# Engineering an antibody Fv against human FDXACB1

The target is a sequence from human ferredoxin-fold anticodon-binding domain-containing protein 1 (FDXACB1).

Target sequence: LYPPCYVHDVSFWIDQKKGFDELEFHTVARAVSQDTIISIQFLSRFQHPKTQQVSLCYRLTYQTCDKALTQQQVASMQSQFRKEIQQHLYVIPR

Starting Fv: VH: QVQLVQSGAEVKKPGATVKISCKVSGYTFTDYYMHWVQQAPGKGLEWMGRVDPEDGETKYDPKFQGRVTITADTSTDTAYMELSSLRSEDTAVYYCARDYYGDISYWRYFDYWGQGTLVTVSS VL: DIVMTQSPDSLAVSLGERATINCKSSQSVLYTSDNKNYLAWYQQKPGQPPKLLIYWASTRESGVPDRFSGSGSGTDFTLTISSLQAEDVAVYYCQQYYSTPTFGQGTKLEQL

Folding the sequences together gives this model.
Amino acid sequence: LYPPCYVHDVSFWIDQKKGFDELEFHTVARAVSQDTIISIQFLSRFQHPKTQQVSLCYRLTYQTCDKALTQQQVASMQSQFRKEIQQHLYVIPR
Amino acid sequence: QVQLVQSGAEVKKPGATVKISCKVSGYTFTDYYMHWVQQAPGKGLEWMGRVDPEDGETKYDPKFQGRVTITADTSTDTAYMELSSLRSEDTAVYYCARDYYGDISYWRYFDYWGQGTLVTVSS
Amino acid sequence: DIVMTQSPDSLAVSLGERATINCKSSQSVLYTSDNKNYLAWYQQKPGQPPKLLIYWASTRESGVPDRFSGSGSGTDFTLTISSLQAEDVAVYYCQQYYSTPTFGQGTKLEQL
């Protein structure tokens, strides 16, 4: 039997002058989830046609090898991750 | 007509502090980061740090052990790099360099460079 | 830090011949979000600051002659000068900007 796997997307506006540090994004994800996030997949880039603001979207896959995650535990990790990227990466979660 | 003009060469003793200026013209100073790069004699280029002139935010390479301070004065469109506790191995040419105002990239390449400032540290 | 290693350390090439300079990074400099290689090439002549030649591995900066070209992806990159001219004698540096910027040690290009 496979352990349950949870998938959550995160999207956010970037600060175009400050830029987006993709390496730090991965580092924050590992730190917040204590390596429970096993996959981080870039999905899309969107540029707002009127404001020219840019948002990015990534897909996060949560899974452990040896204990079951609950939906509530993953939601908590996802919420914390959204806060941490706002604090560390000059992004505004959507 | 972007120009980055640095202050002149300096001779310092070990333990002293040097402060180099980089005055910009031909673009809006607050729109771009300003970086500083060290080039020791016969050696390659080493990134030291950067400042955002708009809000004063900085990042530094740990190699300089908190000895470097990079600042920007928007009233004079001038960036500064201060290196303290000078050692003989700090003898180098120091460059200011502007990065490209990019789309999404956090780190960037350097499209305009100052002429360089030689700092000589000798007893 | 991403270590950038150039080869050769020096190179002598006859006028009109091809010069090839290699740069290898200790880890990939390819960004997944825009599928670009964050690598630049600079030319530096004695007593002058570096001059930007190539960015995003293969895009030539405005005003740079078309005999200069960049190629490669991931960890392995090449600067090529298709027909060497006397004014191309210089030291060439690669630089990654995937993370905190680091430069290769430089390749001195001389006229044979």
């Amino acid at each position: 039997l496979y352990p349950p796997c949870y998938v959550h997307d995160v999207s956010f506006w970037i600060d175009q002058k400050k830029g987006f540090d993709e390496l730090e994004f991965h580092t924050v994800a590992r730190a917040v989830s204590q390596d429970t996030i096993i996959s981080i997949q870039f999905l899309s880039r969107f540029q707002h046609p009127k404001t020219q603001q840019v948002s990015l979207c990534y897909r996060l896959t949560y899974q452990t090898c040896d204990k079951a995650l609950t939906q509530q535990q993953v939601a908590s990790m996802q919420s914390q991750f959204r806060k941490e990227i706002q604090q560390h990466l000059y992004v505004i979660p959507r | 007509q972007v120009q980055l003009v640095q202050s002149g060469a300096e001779v310092k003793k070990p333990g002293a502090t040097v402060k180099i200026s980089c005055k910009v013209s031909g673009y809006t100073f607050t729109d771009y980061y300003m970086h500083w790069v060290q080039q020791a004699p016969g050696k390659g280029l080493e990134w030291m740090g950067r400042v955002d002139p708009e809000d004063g935010e900085t990042k530094y390479d740990p190699k300089f052990q908190g000895r470097v301070t990079i600042t920007a004065d928007t009233s004079t469109d001038t960036a500064y790099m201060e290196l303290s506790s000078l050692r003989s191995e700090d003898t180098a040419v120091y460059y200011c360099a502007r990065d490209y105002y990019g789309d999404i990239s956090y780190w960037r390449y350097f499209d305009y460079w100052g002429q360089g400032t030689l700092v000589t540290v000798s007893s | 830090d991403i270590v950038m290693t150039q080869s050769p350390d020096s190179l002598a090439v006859s006028l009109g011949e091809r010069a090839t300079i290699n740069c290898k990074s200790s880890q990939s400099v390819l960004y997944t979000s825009d599928n670009k290689n964050y690598l630049a090439w600079y030319q530096q002549k004695p007593g002058q600051p570096p001059k930007l030649l190539i960015y995003w591995a293969s895009t030539r900066e405005s005003g740079v002659p078309d005999r200069f070209s960049g190629s490669g992806s991931g960890t392995d990159f090449t600067l090529t000068i298709s027909s060497l001219q006397a004014e191309d004698v210089a030291v060439y540096y690669c630089q990654q900007y995937y993370s905190t910027p680091t430069f290769g040690q430089g390749t001195k290009l001389e006229q044979l």

The target site comprises a loop from Gln16 to Asp21, a helix bearing Glu22 and Leu23, nearby Tyr90, and strands carrying Ile14, Phe42, Arg45, Val54 and Leu56. Numbering is sequential along each chain and follows no antibody scheme.

Initially, heavy-chain Asp52, Glu54, Asp55 and Glu57 in CDR-H2 form salt bridges with the target's Lys17 and Lys18. CDR-H3 lies along the same target loop, while CDR-L1 reaches target Glu22 and Phe42. All structures and binding effects here are computed, and none has been tested experimentally.

## Design 1: light-chain T32S and Y98W

Against this target, light-chain T32S with Y98W is predicted to make little difference. In CDR-L1, Ser32 loses the hydrogen bonds that threonine makes to target Glu22. In CDR-L3, Trp98 rests against target Leu23 as tyrosine does, suggesting that either ring can serve. The starting design is retained.

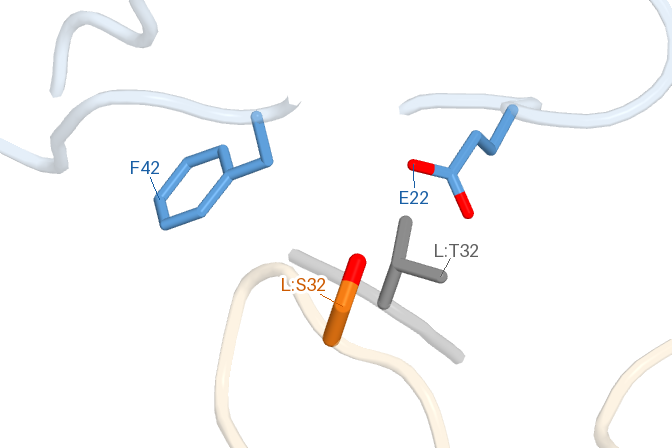
Light-chain T32S is shown near target Glu22 and Phe42, with the old side chain gray, the new one orange and target residues blue. Here and below, any dashes link polar atoms that lie close in one sampled model; some don't hold up in repeat predictions, and the text doesn't count them.

## Design 2: light-chain T32G

The predicted change in binding for light-chain T32G is a slight increase. Glycine gives up the hydrogen bonds to target Glu22 and makes no lasting contact, so the contacts do not explain the gain. Its backbone freedom may help CDR-L1 settle. The replacement is carried forward.

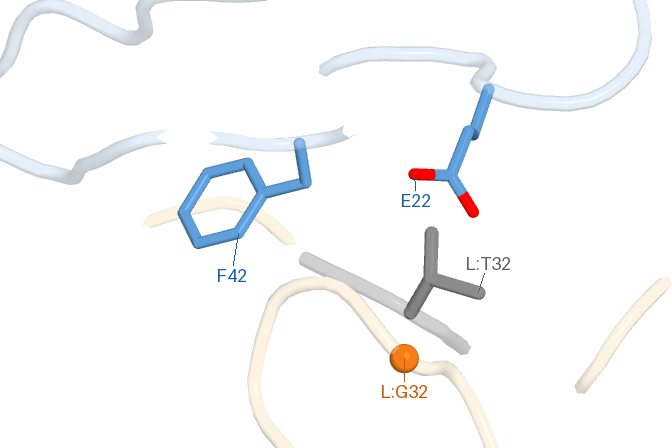
Light-chain T32G is shown with target Glu22 and Phe42.

## Design 3: light-chain G32S and T59E

With light-chain G32S and T59E, the Fv is expected to bind less well than the best design so far. Ser32 only brushes target Glu22 and Phe42, and position 59 in CDR-L2 has no lasting contact before or after. The contacts offer no clear cause, and both replacements are dropped.

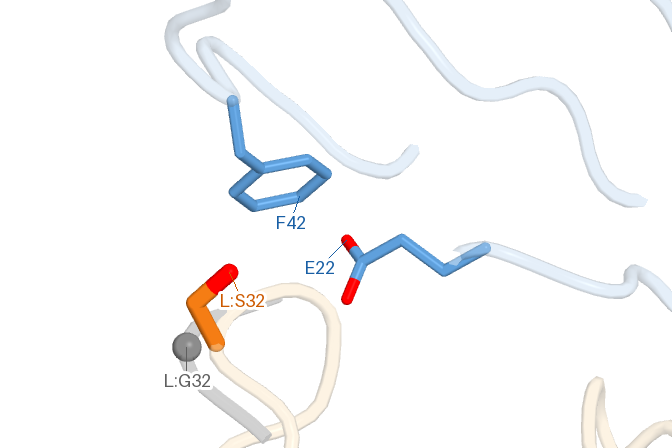
Light-chain G32S is shown beside target Glu22 and Phe42.

## Design 4: light-chain G32S and P101Y

Light-chain G32S with P101Y is modeled as a slight impairment. Ser32 adds a hydrogen bond to target Glu22, while position 101 in CDR-L3 stays out of contact. Heavy-chain Asp103 also gains a hydrogen bond to target Gln16. Added polar contacts evidently do not guarantee a better prediction, and neither replacement is kept.

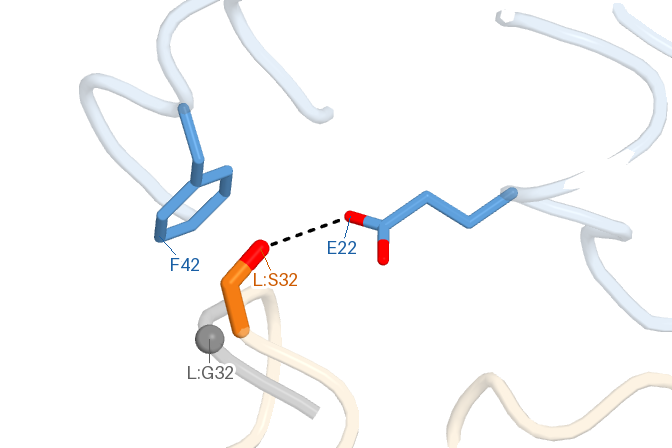
Light-chain G32S appears with target Glu22 and Phe42.

## Design 5: heavy-chain Y33Q and E57V

Computed binding decreases with heavy-chain Y33Q and E57V. In CDR-H1, Gln33 trades tyrosine's contact with target Lys18 for a hydrogen bond to the Lys17 backbone. In CDR-H2, Val57 cannot reproduce glutamate's salt bridge to target Lys18 or its hydrogen bond to Tyr90. Lost charge pairing is a plausible cause, although the replacements are not tested separately. Both are discarded.

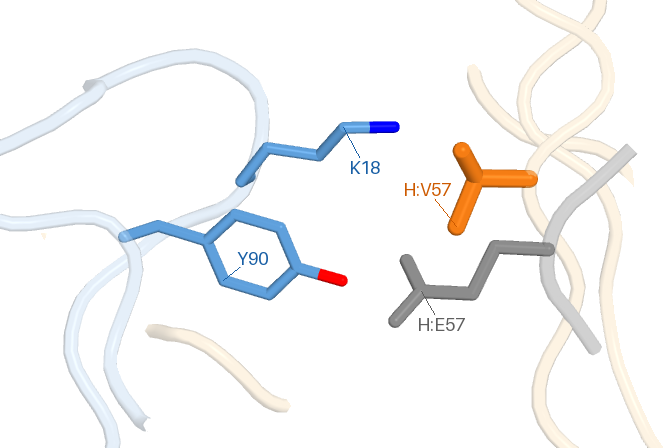
Heavy-chain E57V is shown with target Lys18 and Tyr90.

## Design 6: light-chain G32S and S99D

Light-chain G32S and S99D give a poorer predicted binder than the best design so far. Beforehand, Ser99 in CDR-L3 grazes target Leu23, and a carboxylate may be unwelcome beside that nonpolar side chain. The new complex cannot be modeled reliably, so this remains conjecture. Neither replacement is retained.

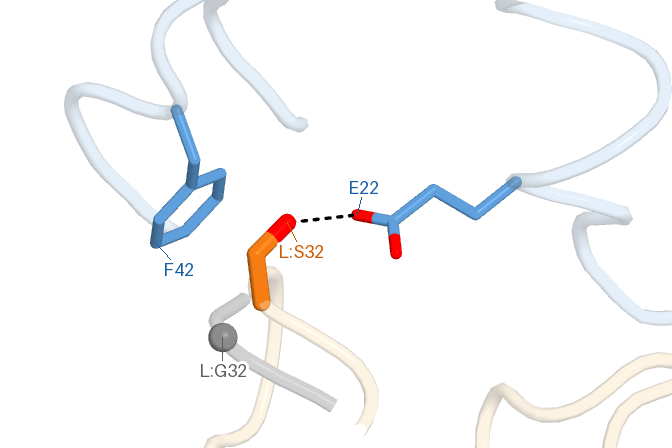
Light-chain G32S is drawn with target Glu22 and Phe42.

## Design 7: light-chain G32S and T100H

Light-chain G32S with T100H is roughly neutral in the prediction. Ser32 hydrogen-bonds to target Glu22, while position 100 in CDR-L3 remains unengaged. Hydrogen bonds to target Phe20 and Glu22 appear elsewhere, and heavy-chain Arg108 loses its bond to the target Gln16 backbone. These shifts may offset one another, and the best design so far is unchanged.

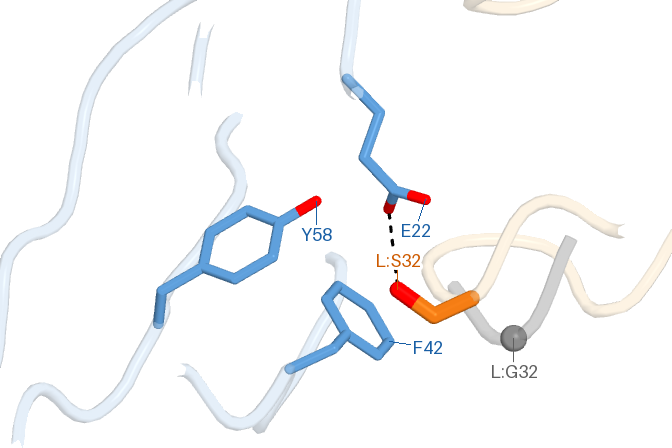
Light-chain G32S is shown with target Glu22, Phe42 and Tyr58.

## Design 8: light-chain G32S and S33L

Predicted binding increases with light-chain G32S and S33L. At position 33 in CDR-L1, serine hydrogen-bonds to target Glu22 and touches Phe42, whereas leucine lies against both Phe20 and Phe42. Covering these aromatic rings with a nonpolar side chain plausibly explains the gain, since Ser32 has no lasting contact here, although S33L is not tested alone. Both replacements are carried forward.

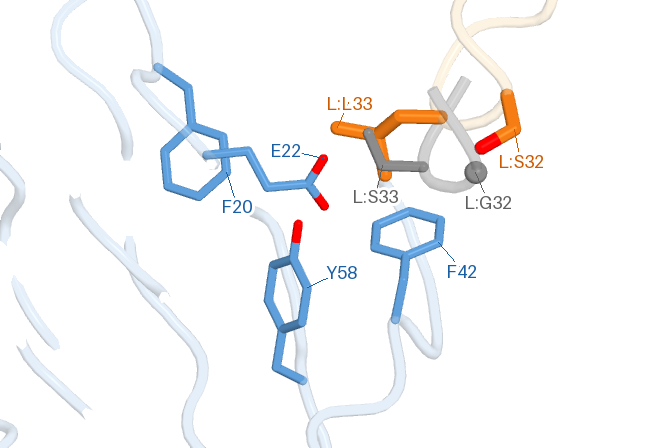
Light-chain S33L and G32S are shown with target Phe20, Glu22, Phe42 and Tyr58.

## Design 9: heavy-chain D55Q, Y101S, I104Y and R108E

With heavy-chain D55Q, Y101S, I104Y and R108E, the Fv is expected to bind far less well than the best design so far. Beforehand, heavy-chain Asp55 pairs with target Lys18. In CDR-H3, Tyr101 and Arg108 engage target Gln16 and Lys17, and Ile104 fits against target Ile14 and Val54.

The replacements remove a charge, remove a ring, enlarge a packed side chain and reverse another charge. No dependable placement of the Fv results, and no single replacement can be blamed. All are discarded.

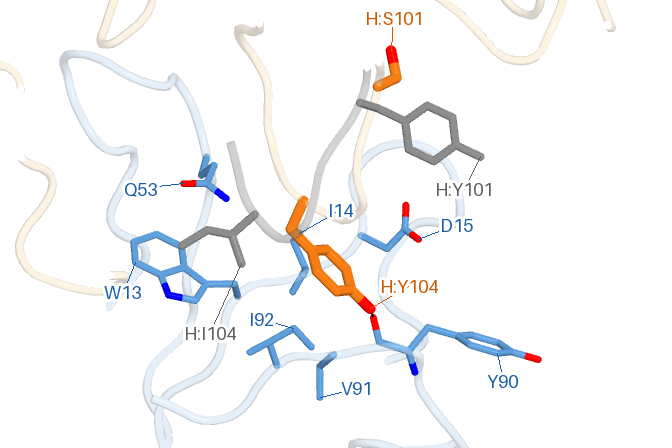
Heavy-chain I104Y and Y101S are shown, with the old binder superimposed on the new pose, near target Trp13, Ile14, Asp15, Gln53, Tyr90, Val91 and Ile92.

## Design 10: light-chain S32H and L33S

Light-chain S32H with L33S is a predicted impairment. Both new residues hydrogen-bond to target Glu22, and Ser33 touches target Phe42 and Leu56, but leucine's contact with Phe20 disappears. Light-chain Tyr31 also loses its bond to target Glu22. The new polar contacts apparently fail to compensate, and design 8 stands.

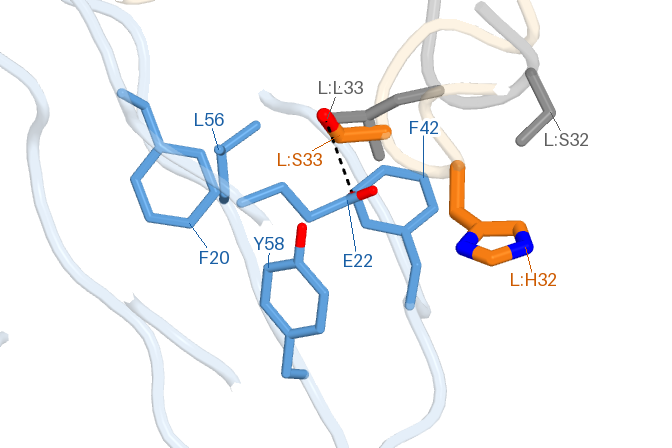
Light-chain L33S and S32H are shown with target Phe20, Glu22, Phe42, Leu56 and Tyr58.

## Design 11: light-chain L33S and Y98F

Modeled binding falls with light-chain L33S and Y98F. Phe98 reaches target Leu23, which Tyr98 does not steadily touch in design 8. Ser33, however, keeps only the contact with target Phe42, so lost nonpolar coverage may outweigh the addition. Neither replacement is kept.

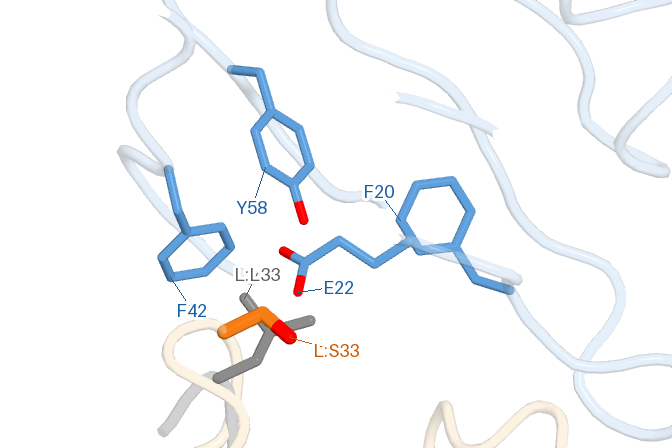
Light-chain L33S is shown with target Phe20, Glu22, Phe42 and Tyr58.

## Design 12: light-chain L33S and Y97H

Light-chain L33S and Y97H are predicted to yield a weaker binder than the best design so far. Position 97 in CDR-L3 has no lasting target contact in either form. Ser33 meets target Glu22, Phe42 and Leu56 but again misses Phe20, suggesting that leucine's bulk matters. Both replacements are dropped.

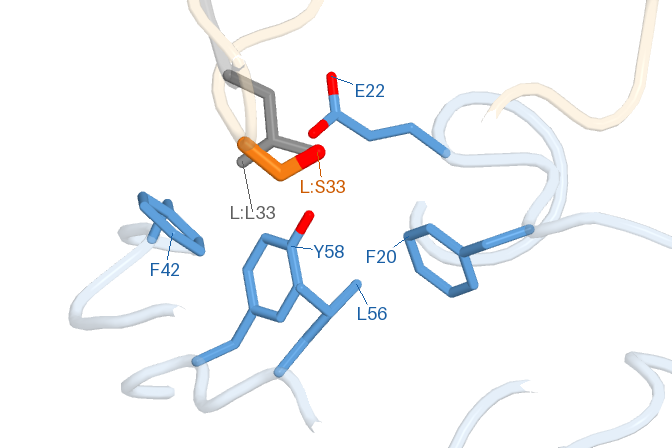
Light-chain L33S appears with target Phe20, Glu22, Phe42, Leu56 and Tyr58.

## Design 13: light-chain L33S and T59Y

Light-chain L33S with T59Y is computed to be a setback. Position 59 stays out of contact, and Ser33 again lacks leucine's contact with target Phe20. Every design restoring this serine fares worse despite different accompanying replacements, which implicates L33S. Each also loses the bond from light-chain Tyr31 to target Glu22. Design 8 is retained.

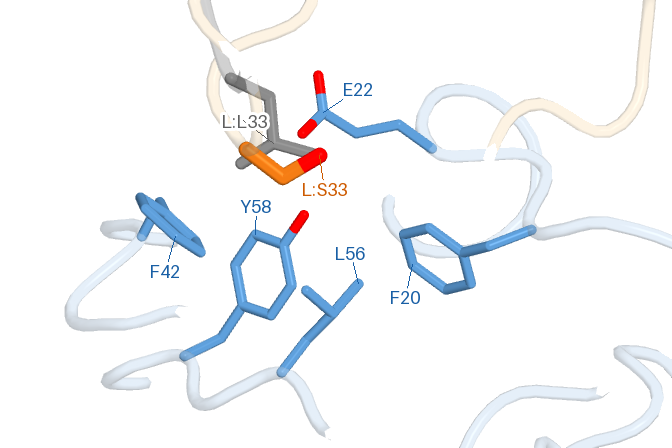
Light-chain L33S is drawn with target Phe20, Glu22, Phe42, Leu56 and Tyr58.

## Design 14: heavy-chain T30D and G102P; light-chain L33P, S99A and T100H

Predicted binding rises greatly with heavy-chain T30D and G102P plus light-chain L33P, S99A and T100H. Light-chain Pro33 leaves target Phe20 and sits against Phe42 and Leu56, so a Phe20 contact from this position appears dispensable. Light-chain Ala99 gains contact with target Leu23, while light-chain His100 remains unengaged.

Heavy-chain Asp30 in CDR-H1 loses a backbone hydrogen bond to target Lys17, and Pro102 in CDR-H3 loses glycine's faint contact with target Gln16. Nearby, heavy-chain Ile104 gains contact with target Arg45, and heavy-chain Tyr106 adds a backbone hydrogen bond with target Phe20. The prolines may stiffen their loops in useful shapes, but no replacement can be credited individually. All are carried forward.

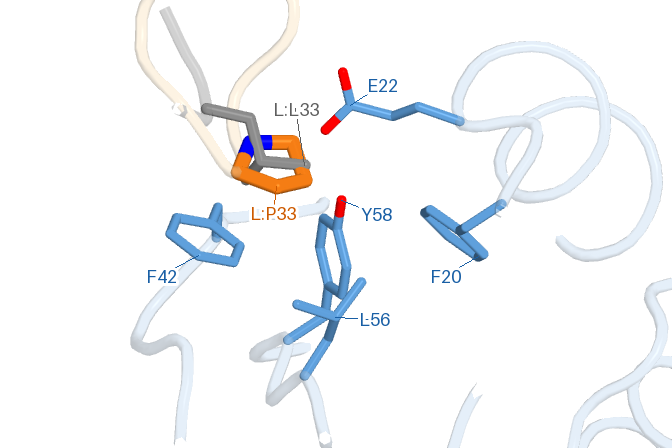
Light-chain L33P is shown with target Phe20, Glu22, Phe42, Leu56 and Tyr58.

## Design 15: heavy-chain Y106L and W107N

Heavy-chain Y106L and W107N give a far poorer predicted binder than the best design so far. In CDR-H3, Tyr106 spans target Gly19, Phe20, Asp21 and Tyr90. Leucine reaches only Gly19 and Asp21 and loses the backbone hydrogen bond with Phe20. Heavy-chain Asp103 also loses its salt bridge to target Arg45. Since Asn107 preserves tryptophan's hydrogen bond to target Asp21, the missing tyrosine ring is the likelier cause, though it is not isolated. Both replacements are discarded.

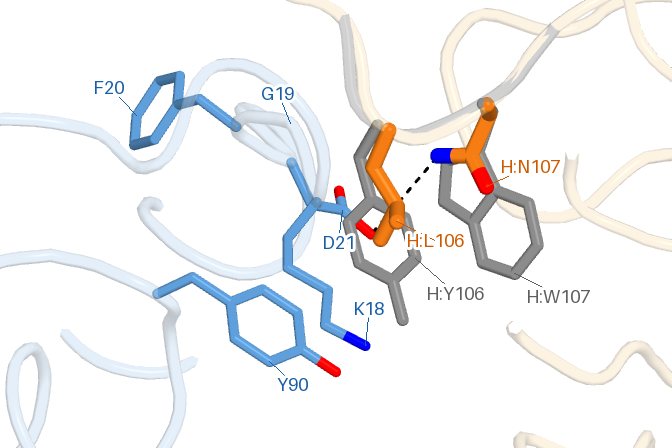
Heavy-chain Y106L and W107N are shown with target Lys18, Gly19, Phe20, Asp21 and Tyr90.

## Design 16: heavy-chain E54D and light-chain A99G

Heavy-chain E54D with light-chain A99G is a predicted improvement. In CDR-H2, Asp54 keeps the salt bridge to target Lys17 and now also nestles against it. In CDR-L3, Gly99 only skims target Leu23, where alanine makes fuller contact. The shorter acid may fit better, or glycine may relax its loop. Both replacements are kept.

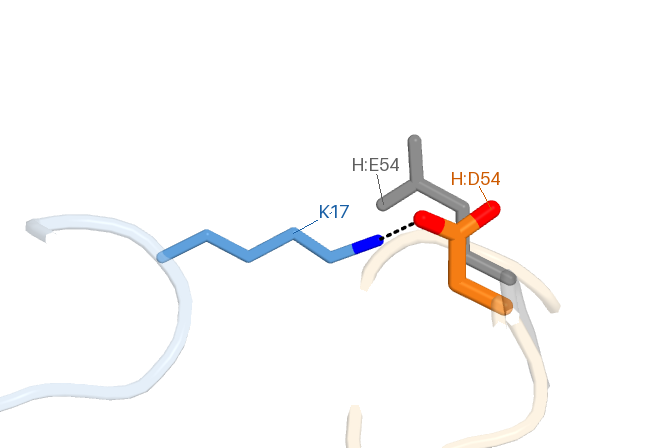
Heavy-chain E54D is shown with target Lys17.

## The resulting Fv and what the target favors

Design 16 is the best overall, with far better predicted binding than the start and a confidently modeled interface. It carries heavy-chain T30D, E54D and G102P, and light-chain T32S, S33P, S99G and T100H.

Final Fv: VH: QVQLVQSGAEVKKPGATVKISCKVSGYTFDDYYMHWVQQAPGKGLEWMGRVDPDDGETKYDPKFQGRVTITADTSTDTAYMELSSLRSEDTAVYYCARDYYPDISYWRYFDYWGQGTLVTVSS VL: DIVMTQSPDSLAVSLGERATINCKSSQSVLYSPDNKNYLAWYQQKPGQPPKLLIYWASTRESGVPDRFSGSGSGTDFTLTISSLQAEDVAVYYCQQYYGHPTFGQGTKLEQL

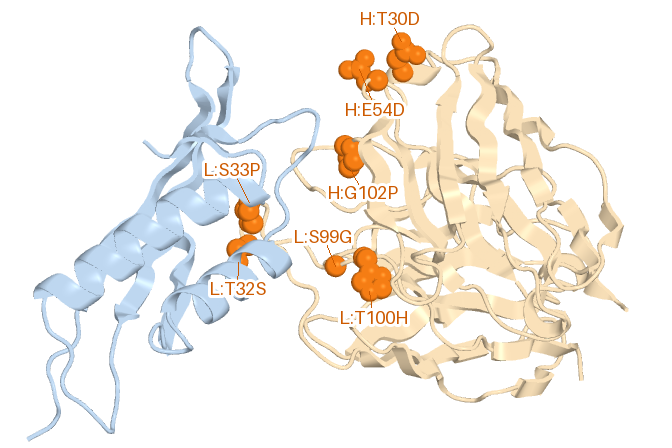
The final complex shows the target in pale blue and the binder in pale orange, with side chains that differ from the start as orange spheres.

The predictions favor acidic side chains at heavy-chain 52, 54, 55 and 57, facing target Lys17 and Lys18. In CDR-H3, they favor keeping aliphatic Ile104 against the target's strands and aromatic Tyr106 across its loop, supported by polar contacts from heavy-chain Tyr101, Asp103, Trp107 and Arg108. At light-chain 33, they favor a nonpolar residue, leucine or proline, against target Phe42, with light-chain Tyr31 alongside and small, uncharged residues at light-chain 32 and 99.

The predictions disfavor neutralizing the CDR-H2 acids, stripping CDR-H3 of its aromatic rings, restoring light-chain Ser33 and, less certainly, placing an acid beside target Leu23. Most of these preferences are inferred from replacements made together.